Changing a nanobody's loops against a HigA family antidote protein

The surface covered by this nanobody was made of helices and loops, with nonpolar side chains lying among polar and charged ones. It belonged to a HigA family addiction module antidote protein from Pseudomonadota, or possibly to one domain of it. All structures and binding outcomes here were computed rather than measured.

Target sequence: MPALKMTQTEFAQLIGVSRLSVSDLLHEKRALSPEMAVRIATLLRTTPESWLRTQEALSLWEVGQDPKRLLAVKPLSKARLMAS

Starting nanobody: QVQLVESGGGVVQPGRSLRLSCAASGSLSDIKTIGWYRQAPGKQRELVASIYTRYGSTNYADSVKGRFTISRDNSKNTMYLQMNSLKPEDTAVYYCYARPPLTVIYLLLIPGDYWGQGTQVTVSS

Structure prediction before any mutation:
């Protein structure tokens, strides 16, 4: 996917947020919020849902790349999940 | 804003060892993966070794397993590739790389990973 060829400062100005807000999202200090997804979608003439789903997919893929990152979490039994 | 500088390449005989270094300028705190790729003449760039930075998992290409060891020294912001039992087929330009978080903002503004300029390793008699 080709980059927009703009700075963090320019991008922040175009979507009406601080450069710090863009930097925090860039470095995963803050999750992509629905509001931010709407701002990006408005700028790029896309949908907010597409950006949220893209970030979800990227994040899930990234978690799966380091097997040790995932602590040993065991599923609850089906009986415990189903009360009736 | 990470700059990577490789060093330690050279010409060596088969069976010998080399140690490559990759010094980073800038913060690696947000970097998710660091490692080495190589490119031999006429071939595509291939992964050699990587470290997943949060938990320290390592990954190696099958062709180098047991011979190469990747490590890092966080206090010196430096990564190393110890290459033992070198073979002529290891001849390539070796590139250090750093992969930042995969975020929508990163994909929109920055087109990829950080790369060094490369260091030549030549294994010949």
């Amino acid at each position: 996917m080709p980059a927009l060829k703009m700075t963090q400062t320019e991008f922040a100005q175009l979507i009406g947020v601080s450069r710090l807000s863009v930097s925090d999202l860039l470095h995963e200090k803050r999750a992509l919020s629905p509001e931010m997804a709407v701002r990006i979608a408005t700028l790029l003439r896309t949908t907010p849902e597409s950006w949220l789903r893209t970030q979800e997919a990227l994040s899930l893929w990234e978690v799966g790349q380091d097997p040790k990152r995932l602590l040993a979490v065991k599923p609850l039994s089906k009986a415990r999940l189903m009360a009736s | 804003q990470v700059q990577l500088v490789e060093s330690g390449g050279g010409v060596v005989q088969p069976g010998r060892s080399l140690r490559l270094s990759c010094a980073a300028s800038g913060s690696l705190s947000d970097i998710k993966t660091i490692g080495w790729y190589r490119q031999a003449p006429g071939k595509q760039r291939e992964l050699v070794a990587s470290i997943y930075t949060r938990y320290g998992s390592t990954n190696y290409a099958d062709s180098v397993k047991g011979r190469f060891t990747i490590s890092r020294d966080n206090s010196k912001n430096t990564m190393y590739l110890q290459m033992n039992s070198l073979k002529p087929e290891d001849t390539a330009v070796y590139y250090c790389y750093a992969r930042p978080p995969l975020t929508v903002i990163y994909l929109l503004l920055i087109p990829g990973d950080y790369w060094g300029q490369g260091t030549q390793v030549t294994v010949s008699s």

Residues are numbered sequentially along each chain, without an antibody numbering scheme. Every change was made in the nanobody's binding loops (CDR1, CDR2 and CDR3), and each design was built on and compared with the best so far, the current lead. The starting nanobody could not be placed on the target with confidence.

The first design changed Ile31 to Met in CDR1 and was predicted to bind better. The nanobody now had a credible position, with Met31 just grazing the target's His27. So faint a contact did not explain the gain, but this design became the current lead.

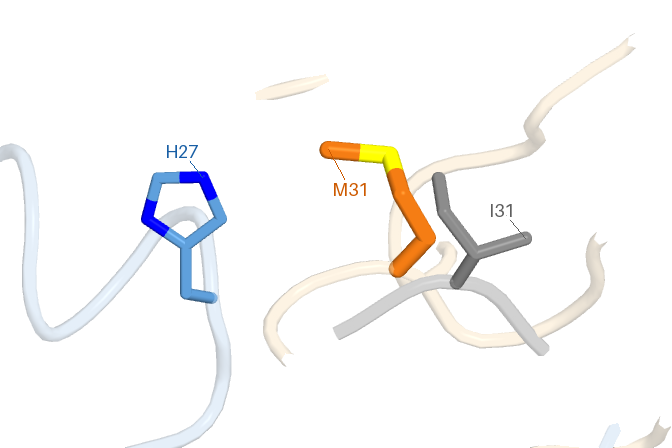
Ile31 to Met near the target's His27, with the old side chain in gray, the new one in orange and target residues in blue. The close-ups each come from a single predicted structure, whose polar contacts are dashed; some don't hold up in repeat predictions, and the text doesn't count them.

Changing Tyr52 to Arg in CDR2 left predicted binding about the same. The tyrosine had no lasting target contact, whereas the arginine lay against the target's Gln65 and hydrogen-bonded to its backbone. An added hydrogen bond was evidently no guarantee of improvement, and Tyr52 stayed.

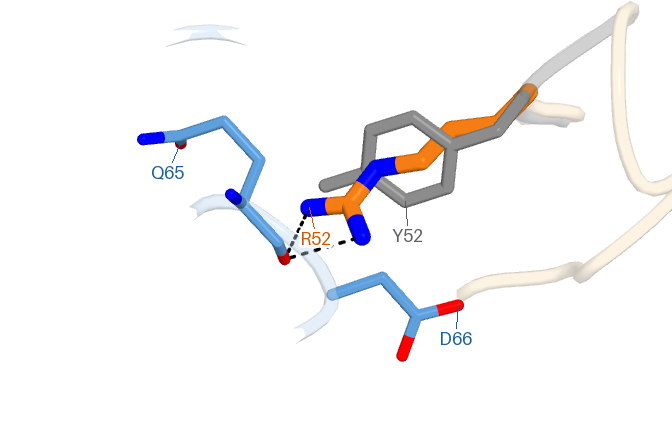
Tyr52 to Arg, with the target's Gln65 and Asp66.

Tyr106 to Gln, in CDR3, gave a poorer predicted binder. The aromatic ring had rested on the target's Leu26, and without it the nanobody's placement became uncertain. A polar amide was probably a poor partner for leucine. The current lead was kept.

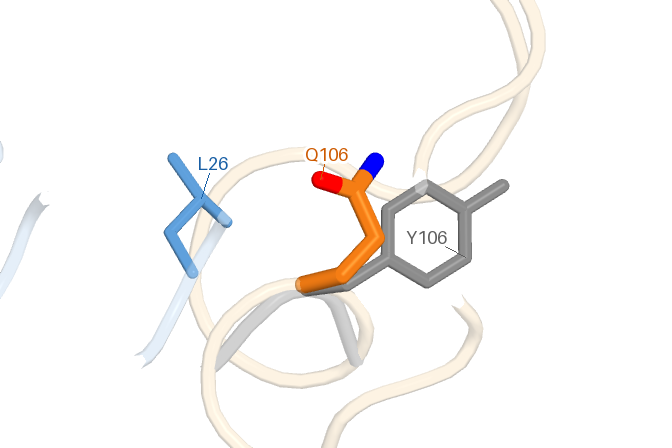
Tyr106 to Gln beside the target's Leu26.

A design combining Arg99 to Glu and Val104 to Ala, both in CDR3, was predicted to bind far worse and was dropped. No reliable complex emerged. Arg99 had made no persistent target contact, but Val104 had nestled against the target's Trp51, Thr54 and Gln55, hydrogen-bonding to Gln55 through its backbone. Alanine may have underfilled this hollow, though the charge reversal could also have contributed.

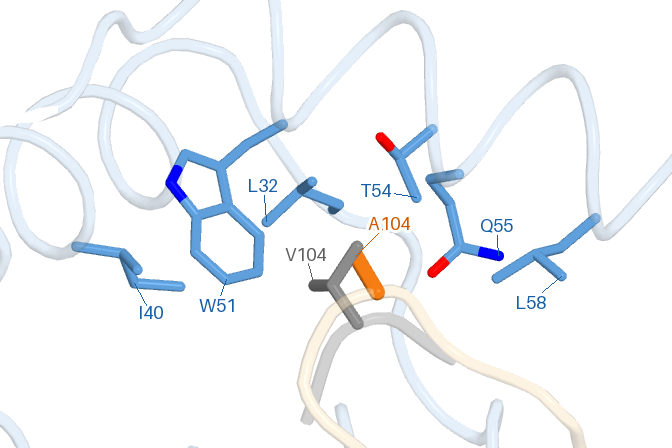
Val104 to Ala among the target's Leu32, Trp51, Thr54 and Gln55.

With Lys32 to Arg in CDR1 and Tyr52 to Lys in CDR2, the nanobody was predicted to bind better. Lys32's salt bridge to the target's Glu62 disappeared, and neither new side chain held a steady contact. Elsewhere, the nanobody's Met31 settled onto the target's His27, and its Tyr114 hydrogen-bonded to the same histidine, so the benefit may have been indirect. Both changes entered the current lead.

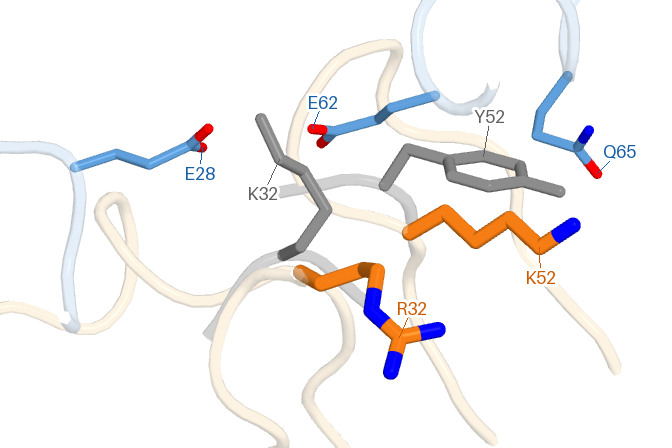
Lys32 to Arg and Tyr52 to Lys, with the target's Glu28, Glu62 and Gln65.

Arg54 to Lys in CDR2, together with Ile105 to Leu in CDR3, made a poorer predicted binder. Arg54 had brushed the target's Glu28 and Glu62, while the lysine sat near the target's Arg69, a like charge. Leu105 kept the isoleucine's contacts with the target's Phe11, Leu25 and Leu26 and added Val22. However, amid several shifts, the nanobody's Leu108 left Phe11 and its Met31 left His27. Repulsion or disturbed packing could have been responsible, and neither change was kept.

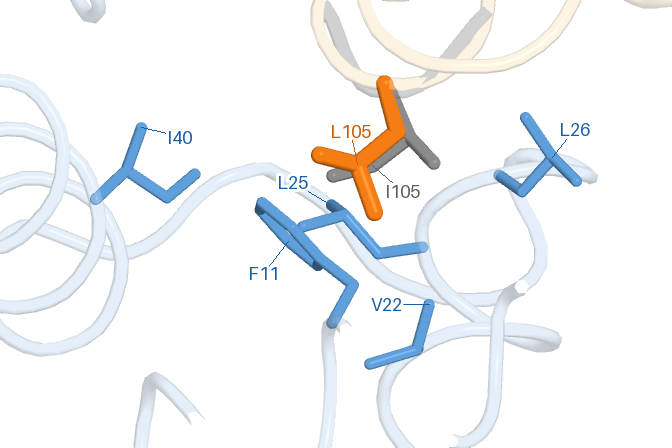
Ile105 to Leu among the target's Phe11, Val22, Leu25 and Leu26.

The next design, Tyr55 to Phe in CDR2 with Leu102 to Thr in CDR3, was predicted to bind worse. Phenylalanine still lay against the target's Asp66 and Arg69 but, lacking a hydroxyl, lost the hydrogen bond to Arg69. The shorter threonine reached the target's Leu58 but no longer Trp61. Either loss might have outweighed a new contact between the nanobody's Arg32 and Trp61, and the pair was discarded.

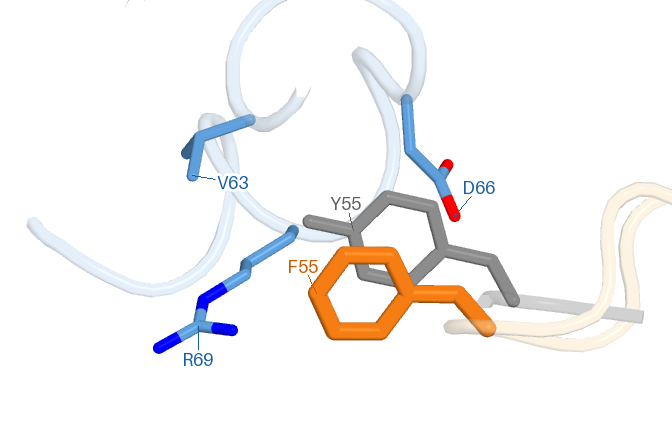
Tyr55 to Phe beside the target's Asp66 and Arg69.

Arg54 to Tyr in CDR2, with Leu102 to Asp and Leu108 to Phe in CDR3, produced a far poorer predicted binder. Its position could not be resolved. Leu108 had fitted among the target's Leu4, Phe11, Leu44 and Trp51, with a backbone-to-backbone hydrogen bond to Leu4. A larger ring may have crowded that pocket, and aspartate brought charge to where Leu102 had met Leu58 and Trp61. No single change could be blamed, and the current lead stood.

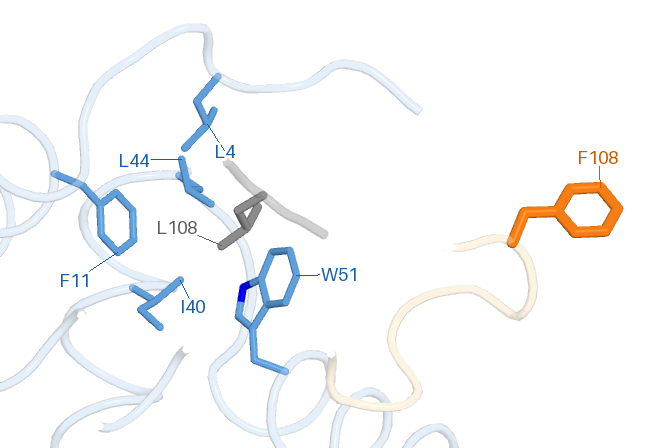
Leu108 to Phe, with the variant laid onto the earlier design's pose among the target's Leu4, Phe11, Leu44 and Trp51.

Leu107 to Tyr and Ile110 to Arg, both in CDR3, yielded a better predicted binder. Tyr107 exchanged the leucine's contact with the target's Leu58 for Met1 and Trp51. Arg110 kept the isoleucine's contact with the target's Ala3 and added Pro2. Both new side chains hydrogen-bonded to the backbone of Met1, and the nanobody's Val104 gained the target's Leu32. Side chains combining a packing surface with a polar tip seemed to suit this end of the target chain, and the pair was carried forward.

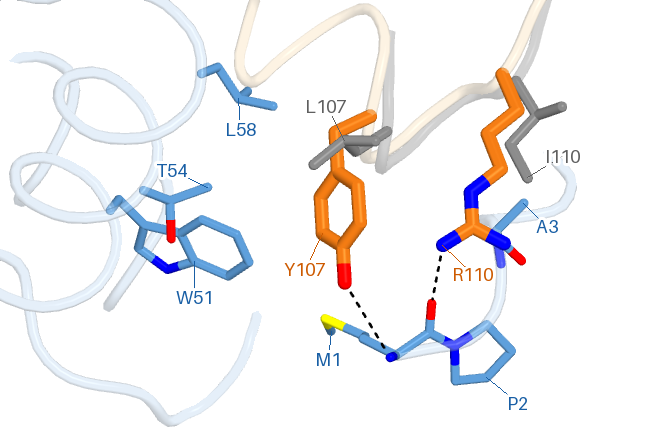
Leu107 to Tyr and Ile110 to Arg, with the target's Met1, Pro2, Ala3 and Trp51.

A design with Asp30 to Asn in CDR1, plus Thr53 to Val and Tyr55 to Ser in CDR2, was predicted to bind better. Asn30 gave up a salt bridge to the target's Lys29, and position 53 remained without steady contact. Ser55 traded the ring's packing for a hydrogen bond to the target's Asp66, while the nanobody's Arg54 came to rest on Arg69 and its Met31 loosened from His27. A small hydroxyl may have suited this charged edge, though its effect was not isolated. This became the current lead.

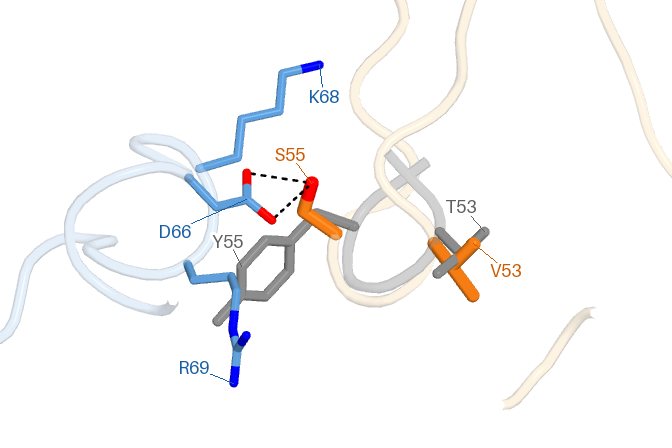
Tyr55 to Ser and Thr53 to Val, with the target's Asp66, Lys68 and Arg69.

Met31 to Thr in CDR1 was predicted to bind worse. Methionine had only skimmed the target's His27, and threonine made no lasting contact at all. Like the original isoleucine, threonine branches close to the backbone, which may have suited the loop less well. Met31 stayed.

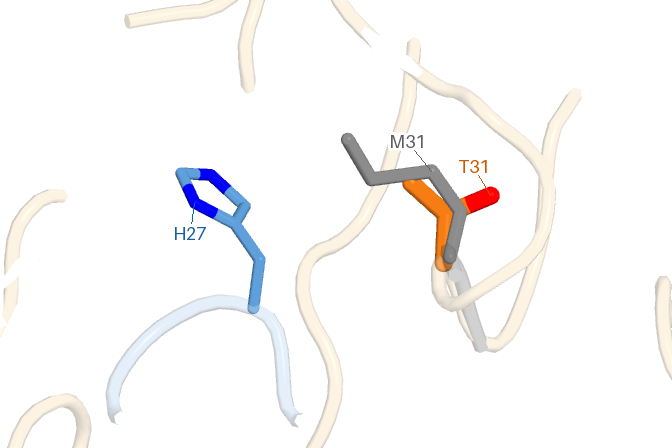
Met31 to Thr near the target's His27.

Three CDR3 changes, Tyr107 to Arg, Leu109 to Ile and Tyr114 to Phe, gave a far poorer predicted binder with no dependable placement. They removed the ring that lay on the target's Trp51, reshaped the side chain touching its Leu4, Gln8 and Phe11, and deleted the hydroxyl available to His27. Any of these might have mattered, and none was adopted.

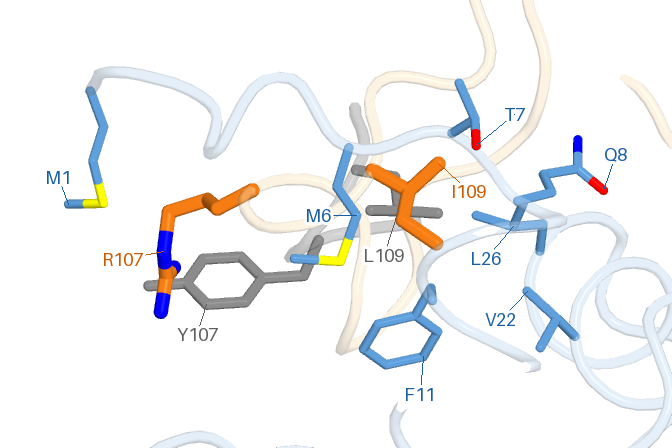
Leu109 to Ile and Tyr107 to Arg, with the target's Met1, Gln8 and Phe11.

When Lys52 to Arg in CDR2 was paired with Val104 to Pro in CDR3, the design was predicted to bind far worse. In the current lead, Lys52 had come to touch the target's Asp66 and hydrogen-bond to the Gln65 backbone, and arginine held neither contact. Proline kept the valine's packing and added Leu58 but, having no backbone NH, lost the hydrogen bond to Gln55. The nanobody's Ser55 also lost its bond to Asp66, although Arg54 gained a salt bridge to Glu62. Since Arg52 had been tolerated earlier, proline was the likelier cause. Both changes were rejected.

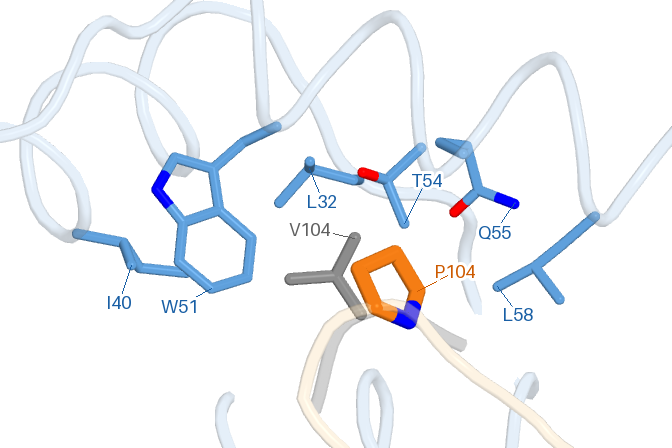
Val104 to Pro among the target's Leu32, Trp51, Gln55 and Leu58.

Asn30 to Tyr in CDR1 and Leu102 to Tyr in CDR3 made a poorer predicted binder. Tyr30 pressed on the target's His27 and Lys29, which asparagine had only brushed. Tyr102 retained a backbone hydrogen bond to the target's Gln55 and contact with Trp61, exchanging Glu62 for Leu58. These contacts did not account for the decline, and the current lead remained.

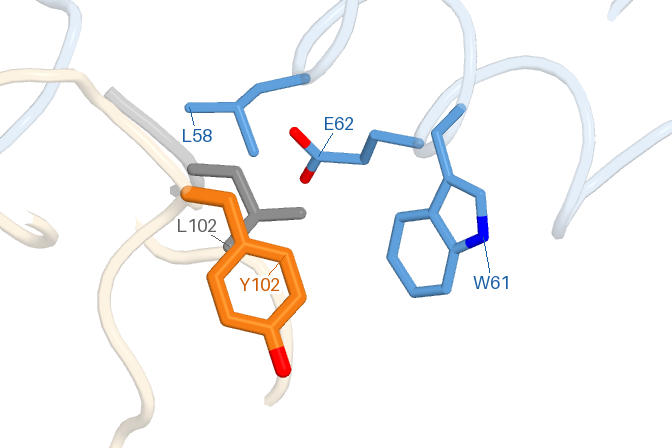
Leu102 to Tyr beside the target's Leu58, Trp61 and Glu62.

Changing Met31 to His in CDR1 gave a design predicted to bind worse. Both side chains made only glancing contact with the target's His27, so the interface offered no explanation. Methionine was retained, its flexible, unbranched chain perhaps fitting the loop better than the alternatives tried.

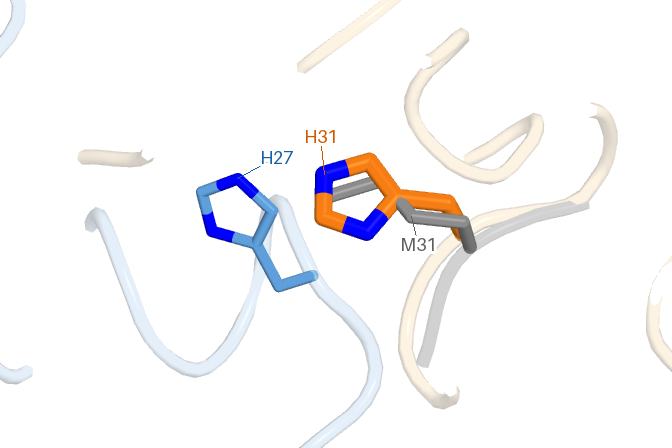
Met31 to His near the target's His27.

Asn30 to Gln in CDR1, with Leu109 to Val in CDR3, was predicted to bind far worse and was set aside. The complex could no longer be modelled confidently. Asn30 had been marginal to the interface, so suspicion fell on valine, which may have matched the target's Leu4, Gln8 and Phe11 less well. The design containing Ile109 had also fared very poorly, but neither change was tested alone.

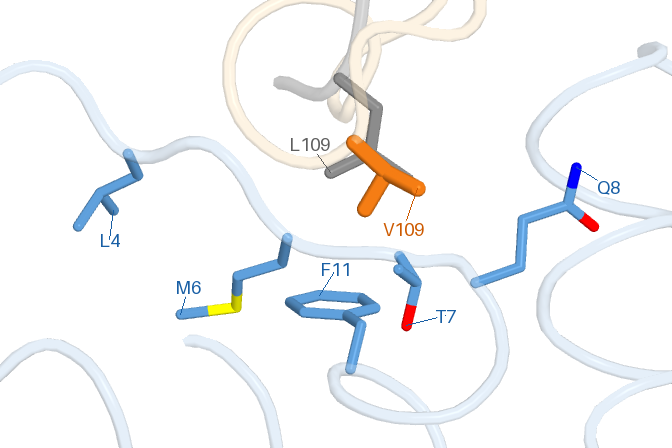
Leu109 to Val beside the target's Leu4, Gln8 and Phe11.

Val104 to Ser, alone in CDR3, gave a far poorer predicted binder and was not kept. Firm packing against the target's Leu32, Trp51, Thr54 and Gln55 faded to light touches, and the backbone hydrogen bond to Gln55 vanished. The nanobody's Lys52 also lost its bond to Gln65. Taken with the alanine and proline designs, this suggested that the site needed both nonpolar bulk and a free backbone NH.

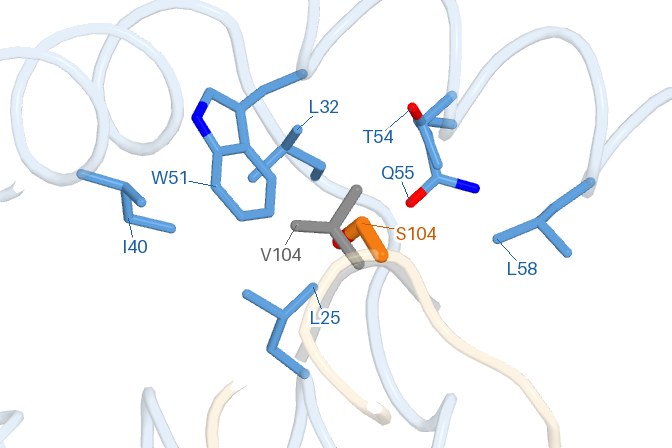
Val104 to Ser among the target's Leu32, Trp51, Thr54 and Gln55.

The best design overall carried Asp30 to Asn, Ile31 to Met, Lys32 to Arg, Tyr52 to Lys, Thr53 to Val, Tyr55 to Ser, Leu107 to Tyr and Ile110 to Arg. It was predicted to bind far better than the start, with a confidently modelled interface.

Final nanobody: QVQLVESGGGVVQPGRSLRLSCAASGSLSNMRTIGWYRQAPGKQRELVASIKVRSGSTNYADSVKGRFTISRDNSKNTMYLQMNSLKPEDTAVYYCYARPPLTVIYYLLRPGDYWGQGTQVTVSS

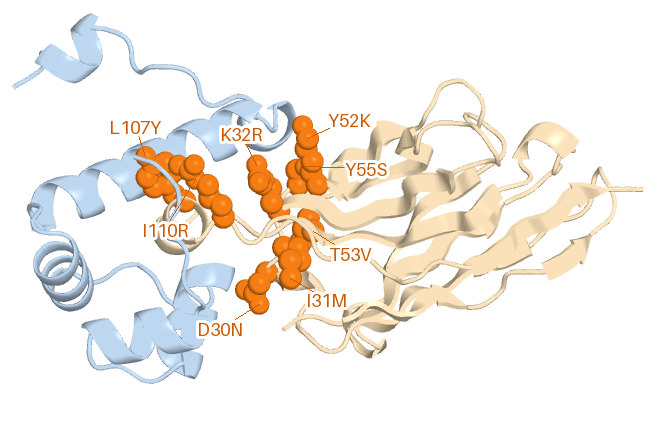
The whole final complex, with the target in pale blue, the nanobody in pale orange and side chains that differ from the start as orange spheres.

The predictions favored a largely nonpolar CDR3 as the core of the interface. Val104 against the target's Trp51 and Tyr106 on its Leu26 had the most direct support. Leu102 beside the target's Trp61, and Ile105, Leu108 and Leu109 around its Phe11, were also best left intact, though tested only in combinations. Around this core, the favored designs had hydrogen-bonding side chains: Tyr107 and Arg110 toward the target's Met1, Tyr114 toward His27, Lys52 toward Gln65 and Ser55 toward Asp66. Methionine was preferred at nanobody position 31 despite its scant contact. The predictions argued against small or polar replacements in the core, proline at position 104, and choosing a change merely because it added contacts.